A minibinder against a PepSY domain from a Gemmataceae bacterium

The binder covers a surface where a helix lies beside a β-strand, on a PepSY domain-containing protein from a Gemmataceae bacterium. Nonpolar side chains line the middle of this surface, with charged and polar groups around its rim.

Target sequence: MASVTLEEMQQDDLVMSVARALALANEAAITQGTDPAASLVTITEETPPTGRAWRINYGPREYVNRRGGDLIVVVDERSGDVLRVLRGQ

Starting design, a 92-residue minibinder: SDPYYSKPKIQTADVNGDRYLVIVRRRKSTGNIKLSVVKIDKAGFIIPGTYISTILKNEKKQVYKSDEFEIKIVVEPADDGDDIKVTVYPLN

In silico complex, binder last:
Amino acid sequence: MASVTLEEMQQDDLVMSVARALALANEAAITQGTDPAASLVTITEETPPTGRAWRINYGPREYVNRRGGDLIVVVDERSGDVLRVLRGQ
Amino acid sequence: SDPYYSKPKIQTADVNGDRYLVIVRRRKSTGNIKLSVVKIDKAGFIIPGTYISTILKNEKKQVYKSDEFEIKIVVEPADDGDDIKVTVYPLN
Repeated sequence: MASVTLEEMQQDDLVMSVARALALANEAAITQGTDPAASLVTITEETPPTGRAWRINYGPREYVNRRGGDLIVVVDERSGDVLRVLRGQ
Repeated sequence: SDPYYSKPKIQTADVNGDRYLVIVRRRKSTGNIKLSVVKIDKAGFIIPGTYISTILKNEKKQVYKSDEFEIKIVVEPADDGDDIKVTVYPLN
């Protein structure tokens, strides 16, 4: 079973892009009072005219019988800027 | 959009007290799945030396087992669409 070096990870642009965006979004989430370690994190790609962005959703780790309350942080891939911070409900 | 791969399915998974970033995408030309997995710390930073990348065949259900991380990753169609369901379990 092969492992990959740090150099090989740096050459996988998608993984590095997502990881960078996640780290930046986690900082924003903490500022908003949401603990990333206590959250179920899902990430989707957005393709606005300004370029690809990562939409990071912080939800409950266990199922709850209600909607809303998730934190959403959208991070621009190229700049690392937080484009949007949304709280549901 | 990417001319070679589907939109990626990306999620975190918590297994055995560790957190993983899991990324899957489908190669358009073959339908095969590129699976990328890496361990991340509490802040979301990649833990060096923990990156795995592999290709899974285009079949209904694929199971990838990592002895190194002591996990298994199940990749299967979510519905009859383009979506992919990814679940991470302890290896045993």

All structures are computed, and each change in binding is a model's judgement of the predicted interface, not a measurement. Every design is made from and compared with the parent, the best design so far.

The first design combines p.Pro8Ala, p.Thr12Arg, p.Leu21Phe and p.Tyr51Phe. In the parent, Pro8 rests on target Leu14 and Trp54, Thr12 hydrogen-bonds to target Val41, and Leu21 meets target Val18 and Ala19. Tyr51 lies against target Val4, Met9 and Val15 and hydrogen-bonds to target Asp12 and the Val4 backbone. Predicted binding is far weaker, and no reliable pose emerges. Crowding by the larger residues and loss of the tyrosine hydroxyl are both plausible causes.

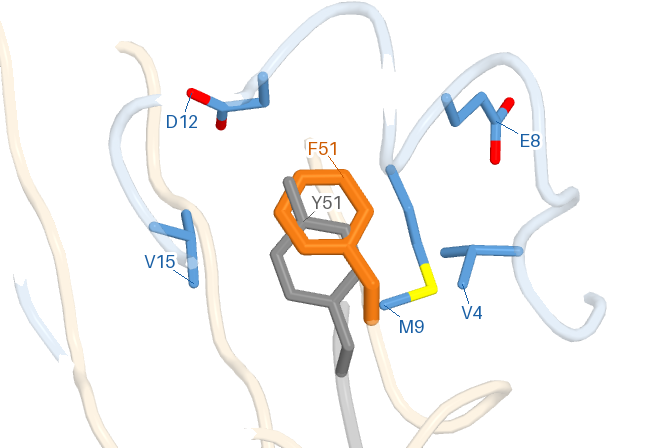
Binder p.Tyr51Phe near target Val4, Met9, Asp12 and Val15, with the old side chain gray, the new one orange and target residues blue. In every panel, a dashed line is a polar contact in that particular model; the text follows the consensus of the predictions, so the two can differ.

Design 2 makes p.Ile23Val, p.Arg25Leu and p.Ile46Phe. All three original residues face the target's helix: Ile23 at Leu14, Val15 and Val18, Arg25 at Leu14, and Ile46 at Met9, Met16 and Ala19. The design badly underperforms in silico and cannot be placed with confidence. Shortening two side chains while enlarging another may spoil the fit to the helix.

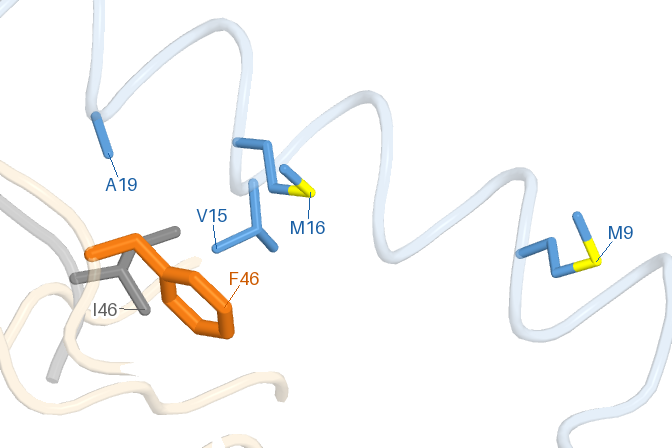
Binder p.Ile46Phe with target Met9, Val15, Met16 and Ala19.

Design 3 carries p.Ser36Glu and p.Lys65Arg. Ser36 grazes target Asp12 and Val15, while Lys65 has no lasting contact. Predicted binding is about the same, and the parent stays. Glu36 lies against target Val15 but brings its negative charge near target Asp12, so added packing and repulsion may cancel.

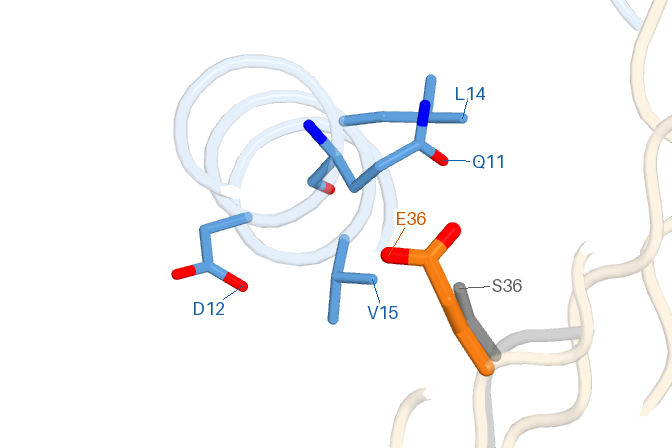
Binder p.Ser36Glu with target Gln11, Asp12, Leu14 and Val15.

In design 4, p.Ala43Tyr replaces a loop residue whose backbone hydrogen-bonds to target Asn26, and p.Glu68Asp shortens one that brushes target Ser3. This is a poorer predicted binder. Tyr43 only skims target Ala23 and Asn26, the hydrogen bond disappears, and binder Tyr51 no longer rests on target Val4. The substitution may shift the loop, since even a backbone bond can depend on the side chain attached.

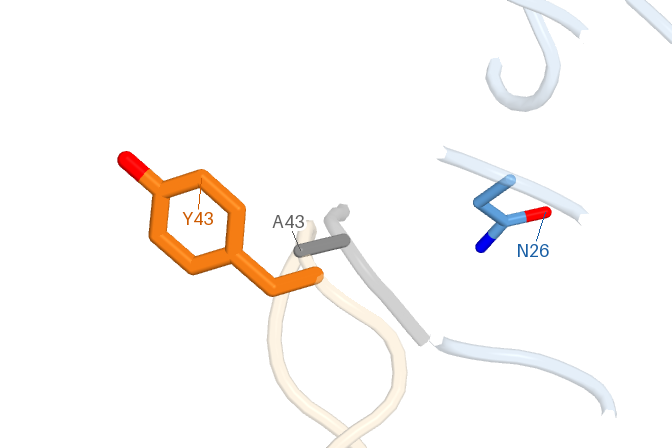
Binder p.Ala43Tyr with target Asn26.

Design 5 pairs p.Lys7Ala with p.Ile10Leu. Lys7 lightly touches target Glu45, while Ile10, in the binder's first strand, sits among target Val18, Ile43 and Trp54 and pairs backbones with that Ile43. Predicted binding is weaker. Leu10 keeps the same partners; elsewhere binder Leu21 loses target Ala19, while binder Pro8 and Ile46 gain contacts. These shifts explain little, though isoleucine's β-branching suits a strand, and removing a positive charge near a glutamate could also matter.

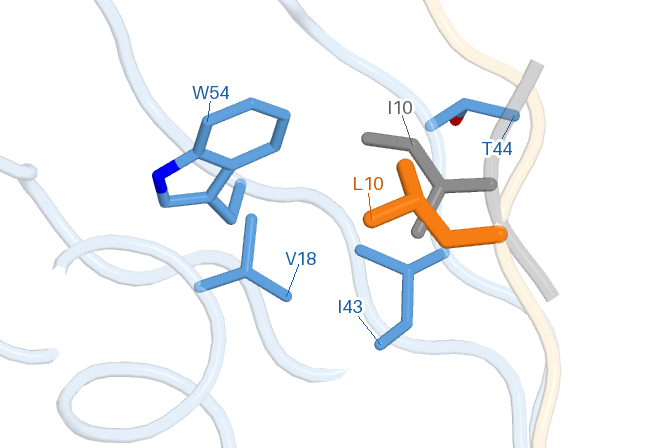
Binder p.Ile10Leu with target Val18, Ile43, Thr44 and Trp54.

Design 6 brings together p.Pro8Ile, p.Ala43Asp, p.Ile46Tyr and p.Tyr51Leu. The original residues touch, respectively, the target's Leu14 and Trp54, its Asn26, its methionines and Ala19, and its patch around Val4 and Asp12. The design underperforms in silico. Ile8 loses target Trp54, Asp43 loses the bond to target Asn26, Tyr46 keeps only target Met16, and Leu51 makes just glancing contact. With all four sites loosened, the cost is probably shared.

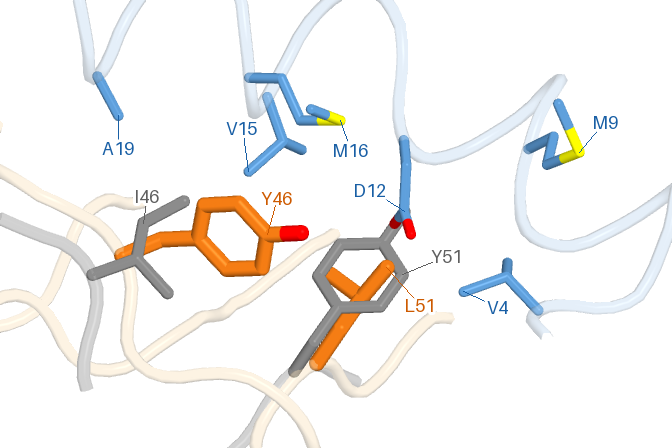
Binder p.Tyr51Leu and p.Ile46Tyr with target Val4, Met9, Asp12, Val15, Met16 and Ala19.

The substitutions p.Thr30Asp and p.Asp67Lys, in design 7, alter loop residues with no persistent target contact. The design performs about as well as its parent in silico and is not kept. Neither new residue engages the target, which probably explains the tolerance, although binder Lys7 now leans on target Glu45.

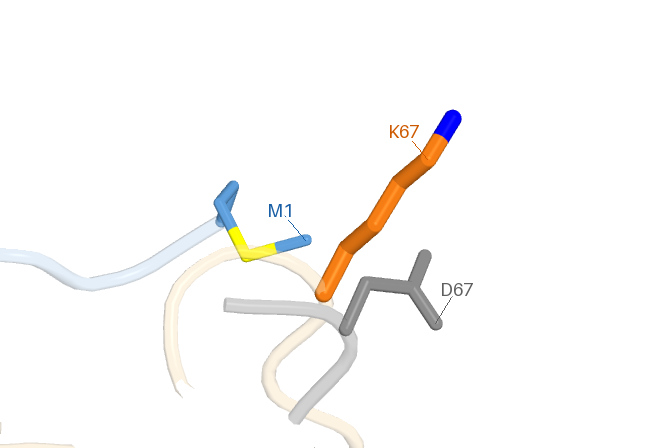
Binder p.Asp67Lys with target Met1.

Design 8 contains p.Pro8Trp, p.Gln11Asn, p.Thr12His and p.Lys65Leu. Pro8 meets target Leu14 and Trp54, binder Gln11 brushes target Val41, Thr12 bonds to that valine, and Lys65 is free of the target. Predicted binding is essentially unchanged, so the parent remains. Trp8 lies against target Leu14 and Glu45, and His12 still touches target Val41, but binder positions 10, 12 and 19 lose hydrogen bonds to the target backbone. The broad tryptophan ring may compensate.

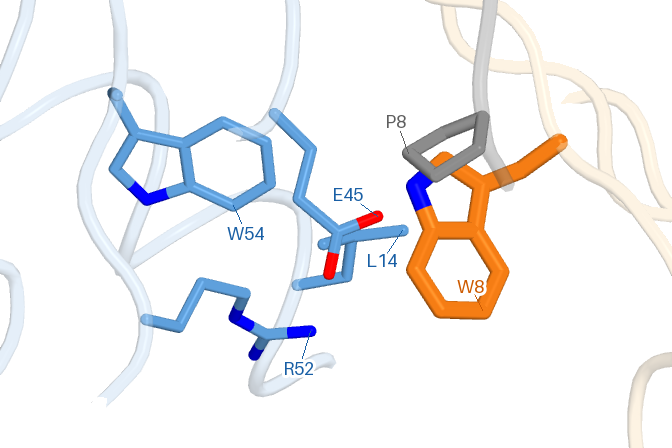
Binder p.Pro8Trp with target Leu14, Glu45, Arg52 and Trp54.

Design 9 introduces p.Ile10Trp and p.Asp14Tyr. Ile10 occupies the nonpolar site formed by target Val18, Ile43 and Trp54, and Asp14 makes a salt bridge with target Arg61. The result is a much poorer predicted binder, with no dependable pose. Tryptophan is probably too large for the site, and tyrosine cannot supply the negative charge; either could be responsible.

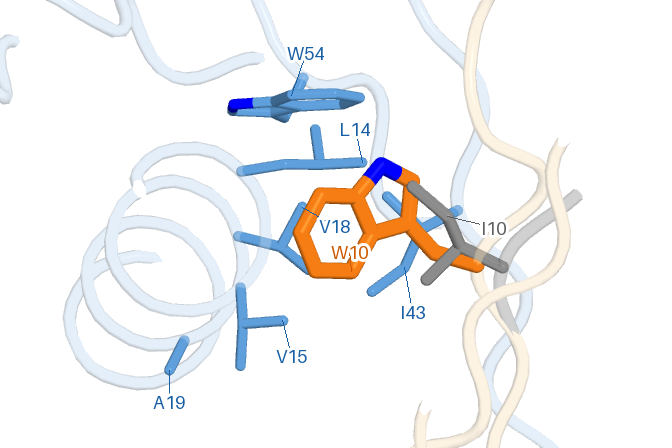
Binder p.Ile10Trp laid onto the parent's pose, with target Leu14, Val15, Val18, Ala19, Ile43 and Trp54.

Design 10 combines p.Pro8Ile, p.Asp14Glu and p.Tyr51Leu, at positions touching the target's Leu14 and Trp54, its Arg61, and its Val4–Asp12 patch, respectively. Predicted binding is weaker. Ile8 again makes only slight contact, Glu14 keeps the salt bridge but not the close packing, and Leu51 retains only target Val15. Leucine lacks tyrosine's reach and hydroxyl, a likely contributor here and in design 6, though both designs also carry Ile8.

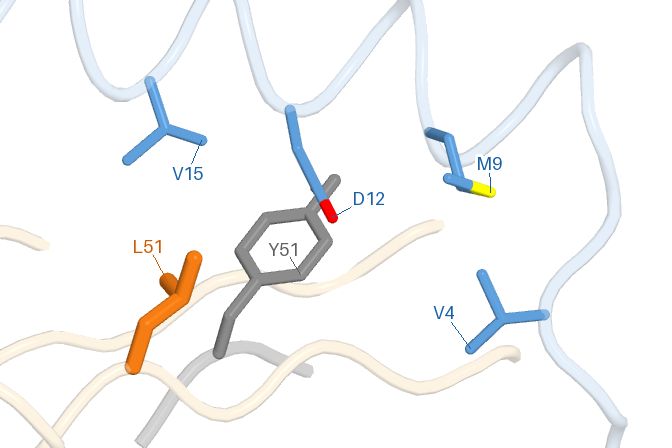
Binder p.Tyr51Leu with target Val4, Met9, Asp12 and Val15.

Design 11 makes three loop substitutions, p.Ser6Glu, p.Phe45His and p.Gln62Pro. Of the old residues, only Phe45 contacts the target, at Ala23. This design outperforms the parent in silico and replaces it. His45 merely grazes target Ala23, and the other two remain out of contact, so their contacts do not explain the gain. Proline might stiffen its loop, and histidine might better suit a partly exposed position.

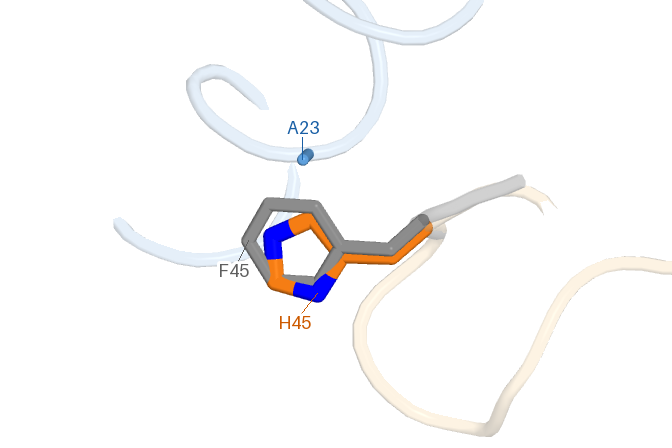
Binder p.Phe45His with target Ala23.

Design 12 adds p.Asn32Asp and p.Ser36Ala in the binder's third strand. Asn32 does not engage the target, while Ser36, in the new parent, hydrogen-bonds to target Gln11. Predicted binding is stronger, and this becomes the parent. Asp32 finds no partner, and Ala36 sits lightly against target Gln11 and Val15. The serine's bond thus appears dispensable, and a methyl group may suit the neighbouring valine.

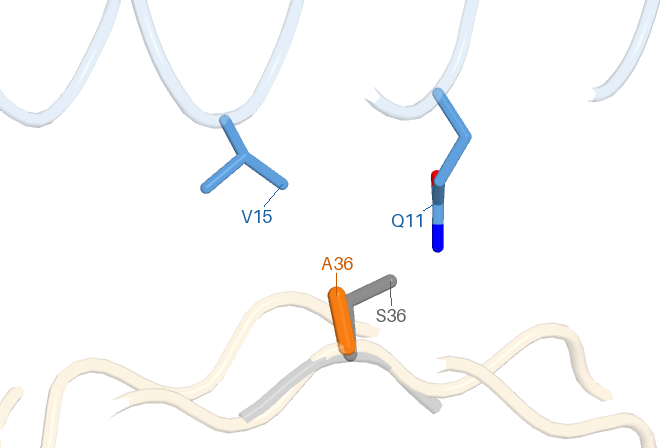
Binder p.Ser36Ala with target Gln11 and Val15.

Design 13 tests p.Arg27Gln with p.Lys34Arg. Arg27 forms a salt bridge with target Glu7, while Lys34 bonds to that glutamate's backbone and lies along target Gln11. The design is an equivalent predicted binder and is not carried forward. Gln27 lets go, but Arg34 takes over the salt bridge and keeps target Gln11. The positive charge can apparently come from either position.

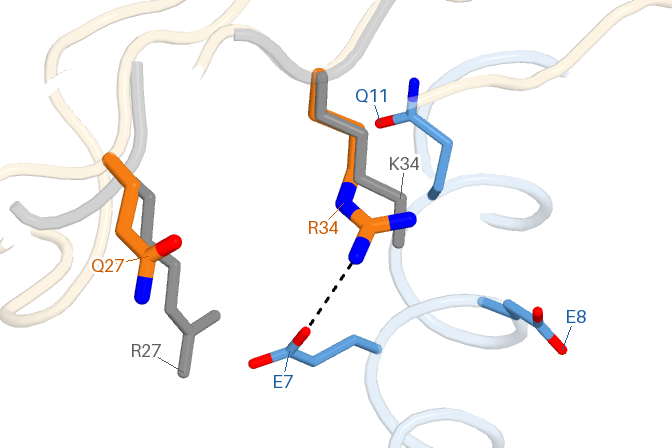
Binder p.Lys34Arg and p.Arg27Gln with target Glu7, Glu8 and Gln11.

In design 14, p.Asp14Glu and p.Arg27Phe change the residues that form salt bridges with target Arg61 and Glu7, respectively. It underperforms in silico. Glu14 keeps its bridge with looser packing, while Phe27 finds no partner. Binder Arg25 trades target Gln11 for a bridge to target Asp12, amid other contact gains and losses. Leaving target Glu7 without its bridge may be costly, as may the longer acid, which also appears in design 10.

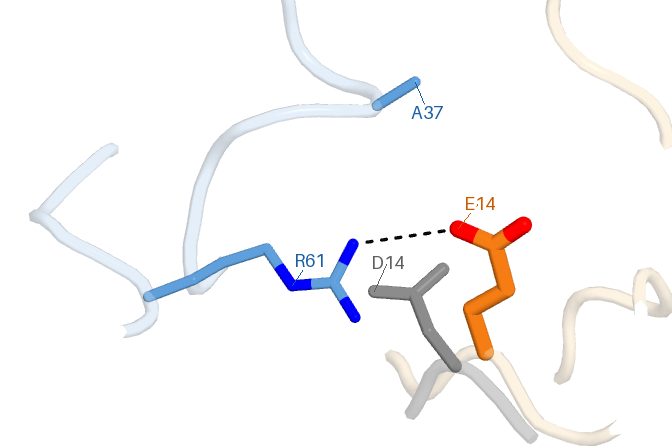
Binder p.Asp14Glu with target Ala37 and Arg61.

Design 15 combines p.Thr12Ile, p.Arg25Leu, p.Lys34Thr and p.His45Val. Thr12 bonds to target Val41, Arg25 engages target Gln11 and Leu14, Lys34 reaches target Glu7 and Gln11, and His45 brushes target Ala23. Predicted binding is far weaker, and the model settles on no trustworthy arrangement. Several hydrogen-bonding side chains are replaced at once. Leu25 is shared with design 2, which casts suspicion on losing the arginine without proving it the cause.

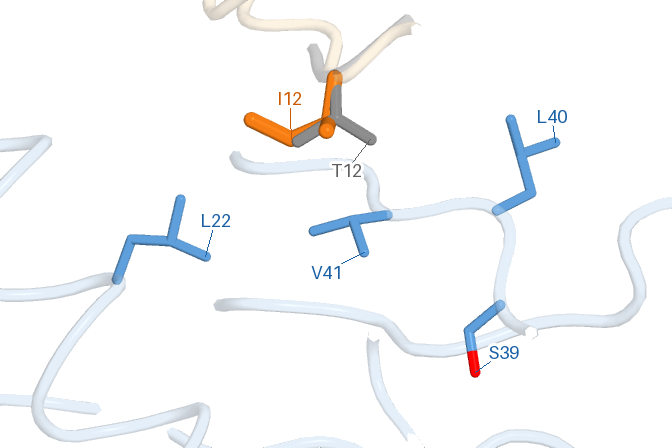
Binder p.Thr12Ile with target Leu22, Ser39, Leu40 and Val41.

Design 16 carries p.Glu59Lys in a loop and p.Glu70Gly, p.Ile71Leu and p.Ile84Leu in strands, all at positions without stable target contact. It is a better predicted binder and becomes the parent. The new residues do not engage the target either, so any explanation is indirect. Removing two negative charges may suit this acidic target, or the binder's own fold may benefit.

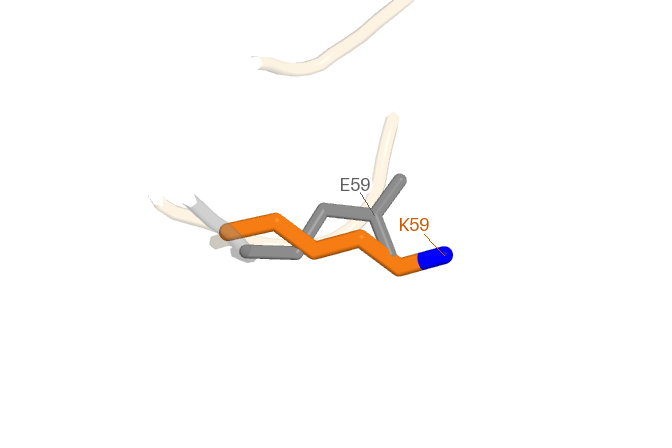
Binder p.Glu59Lys, with no target residue close enough to be drawn.

Design 17 makes p.Tyr4Phe, where the tyrosine skims target Glu7, and p.Asp32Asn, which reverses an earlier substitution at a noncontacting position. Predicted binding holds level, and the parent is retained. Phe4 brushes target Glu7 and Gln10, and Asn32 stays clear. The harmless reversal hints that Ala36 mattered more in design 12, though neither design isolates it.

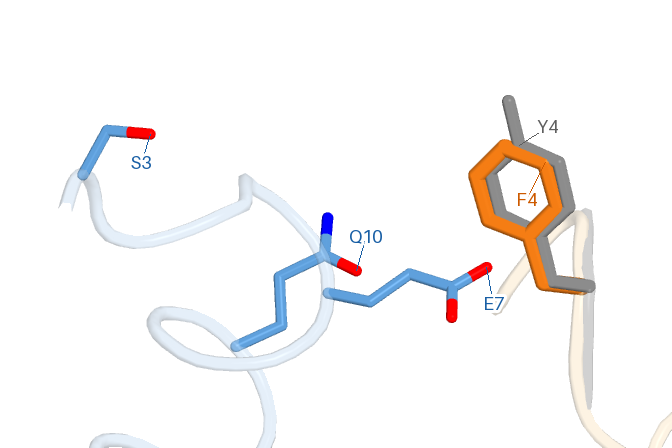
Binder p.Tyr4Phe with target Ser3, Glu7 and Gln10.

The best overall is design 16, which accumulates the substitutions of designs 11, 12 and 16. It has a confidently modelled interface and far stronger predicted binding than the start.

Final design: SDPYYEKPKIQTADVNGDRYLVIVRRRKSTGDIKLAVVKIDKAGHIIPGTYISTILKNKKKPVYKSDEFGLKIVVEPADDGDDLKVTVYPLN

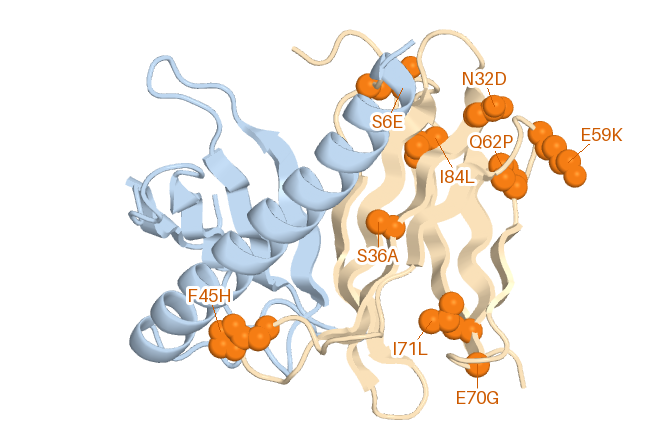
The whole final complex, with the target pale blue, the binder pale orange and side chains that differ from the start as orange spheres.

Because substitutions always come in groups, preferences at single positions remain inferences. At the centre, the predictions favor a binder strand paired with target Val41 and Ile43, presenting Thr12 and Ile10, with the isoleucine seated against target Val18 and Trp54. Medium-sized aliphatic residues, the binder's Leu21, Ile23 and Ile46, cover the target helix from Leu14 to Ala19. Every design with an aromatic ring at binder position 10, 21 or 46 is a poorer predicted binder, whereas position 8 accommodates tryptophan as well as proline.

Around the rim, the predictions favor polar partners of the appropriate length: binder Asp14 for target Arg61, binder Arg19 for the target backbone from Pro36 to Ser39, binder Arg25 for target Gln11, binder Tyr51 for target Asp12, and an arginine at binder position 27 or 34 for target Glu7. They favor keeping alanine at binder position 43, whose backbone reaches target Asn26, and at position 36. They weigh against bulk in the centre and against replacing the rim's hydrogen-bonding side chains with nonpolar ones, leaving the interface periphery and noncontacting positions as the most promising places to vary.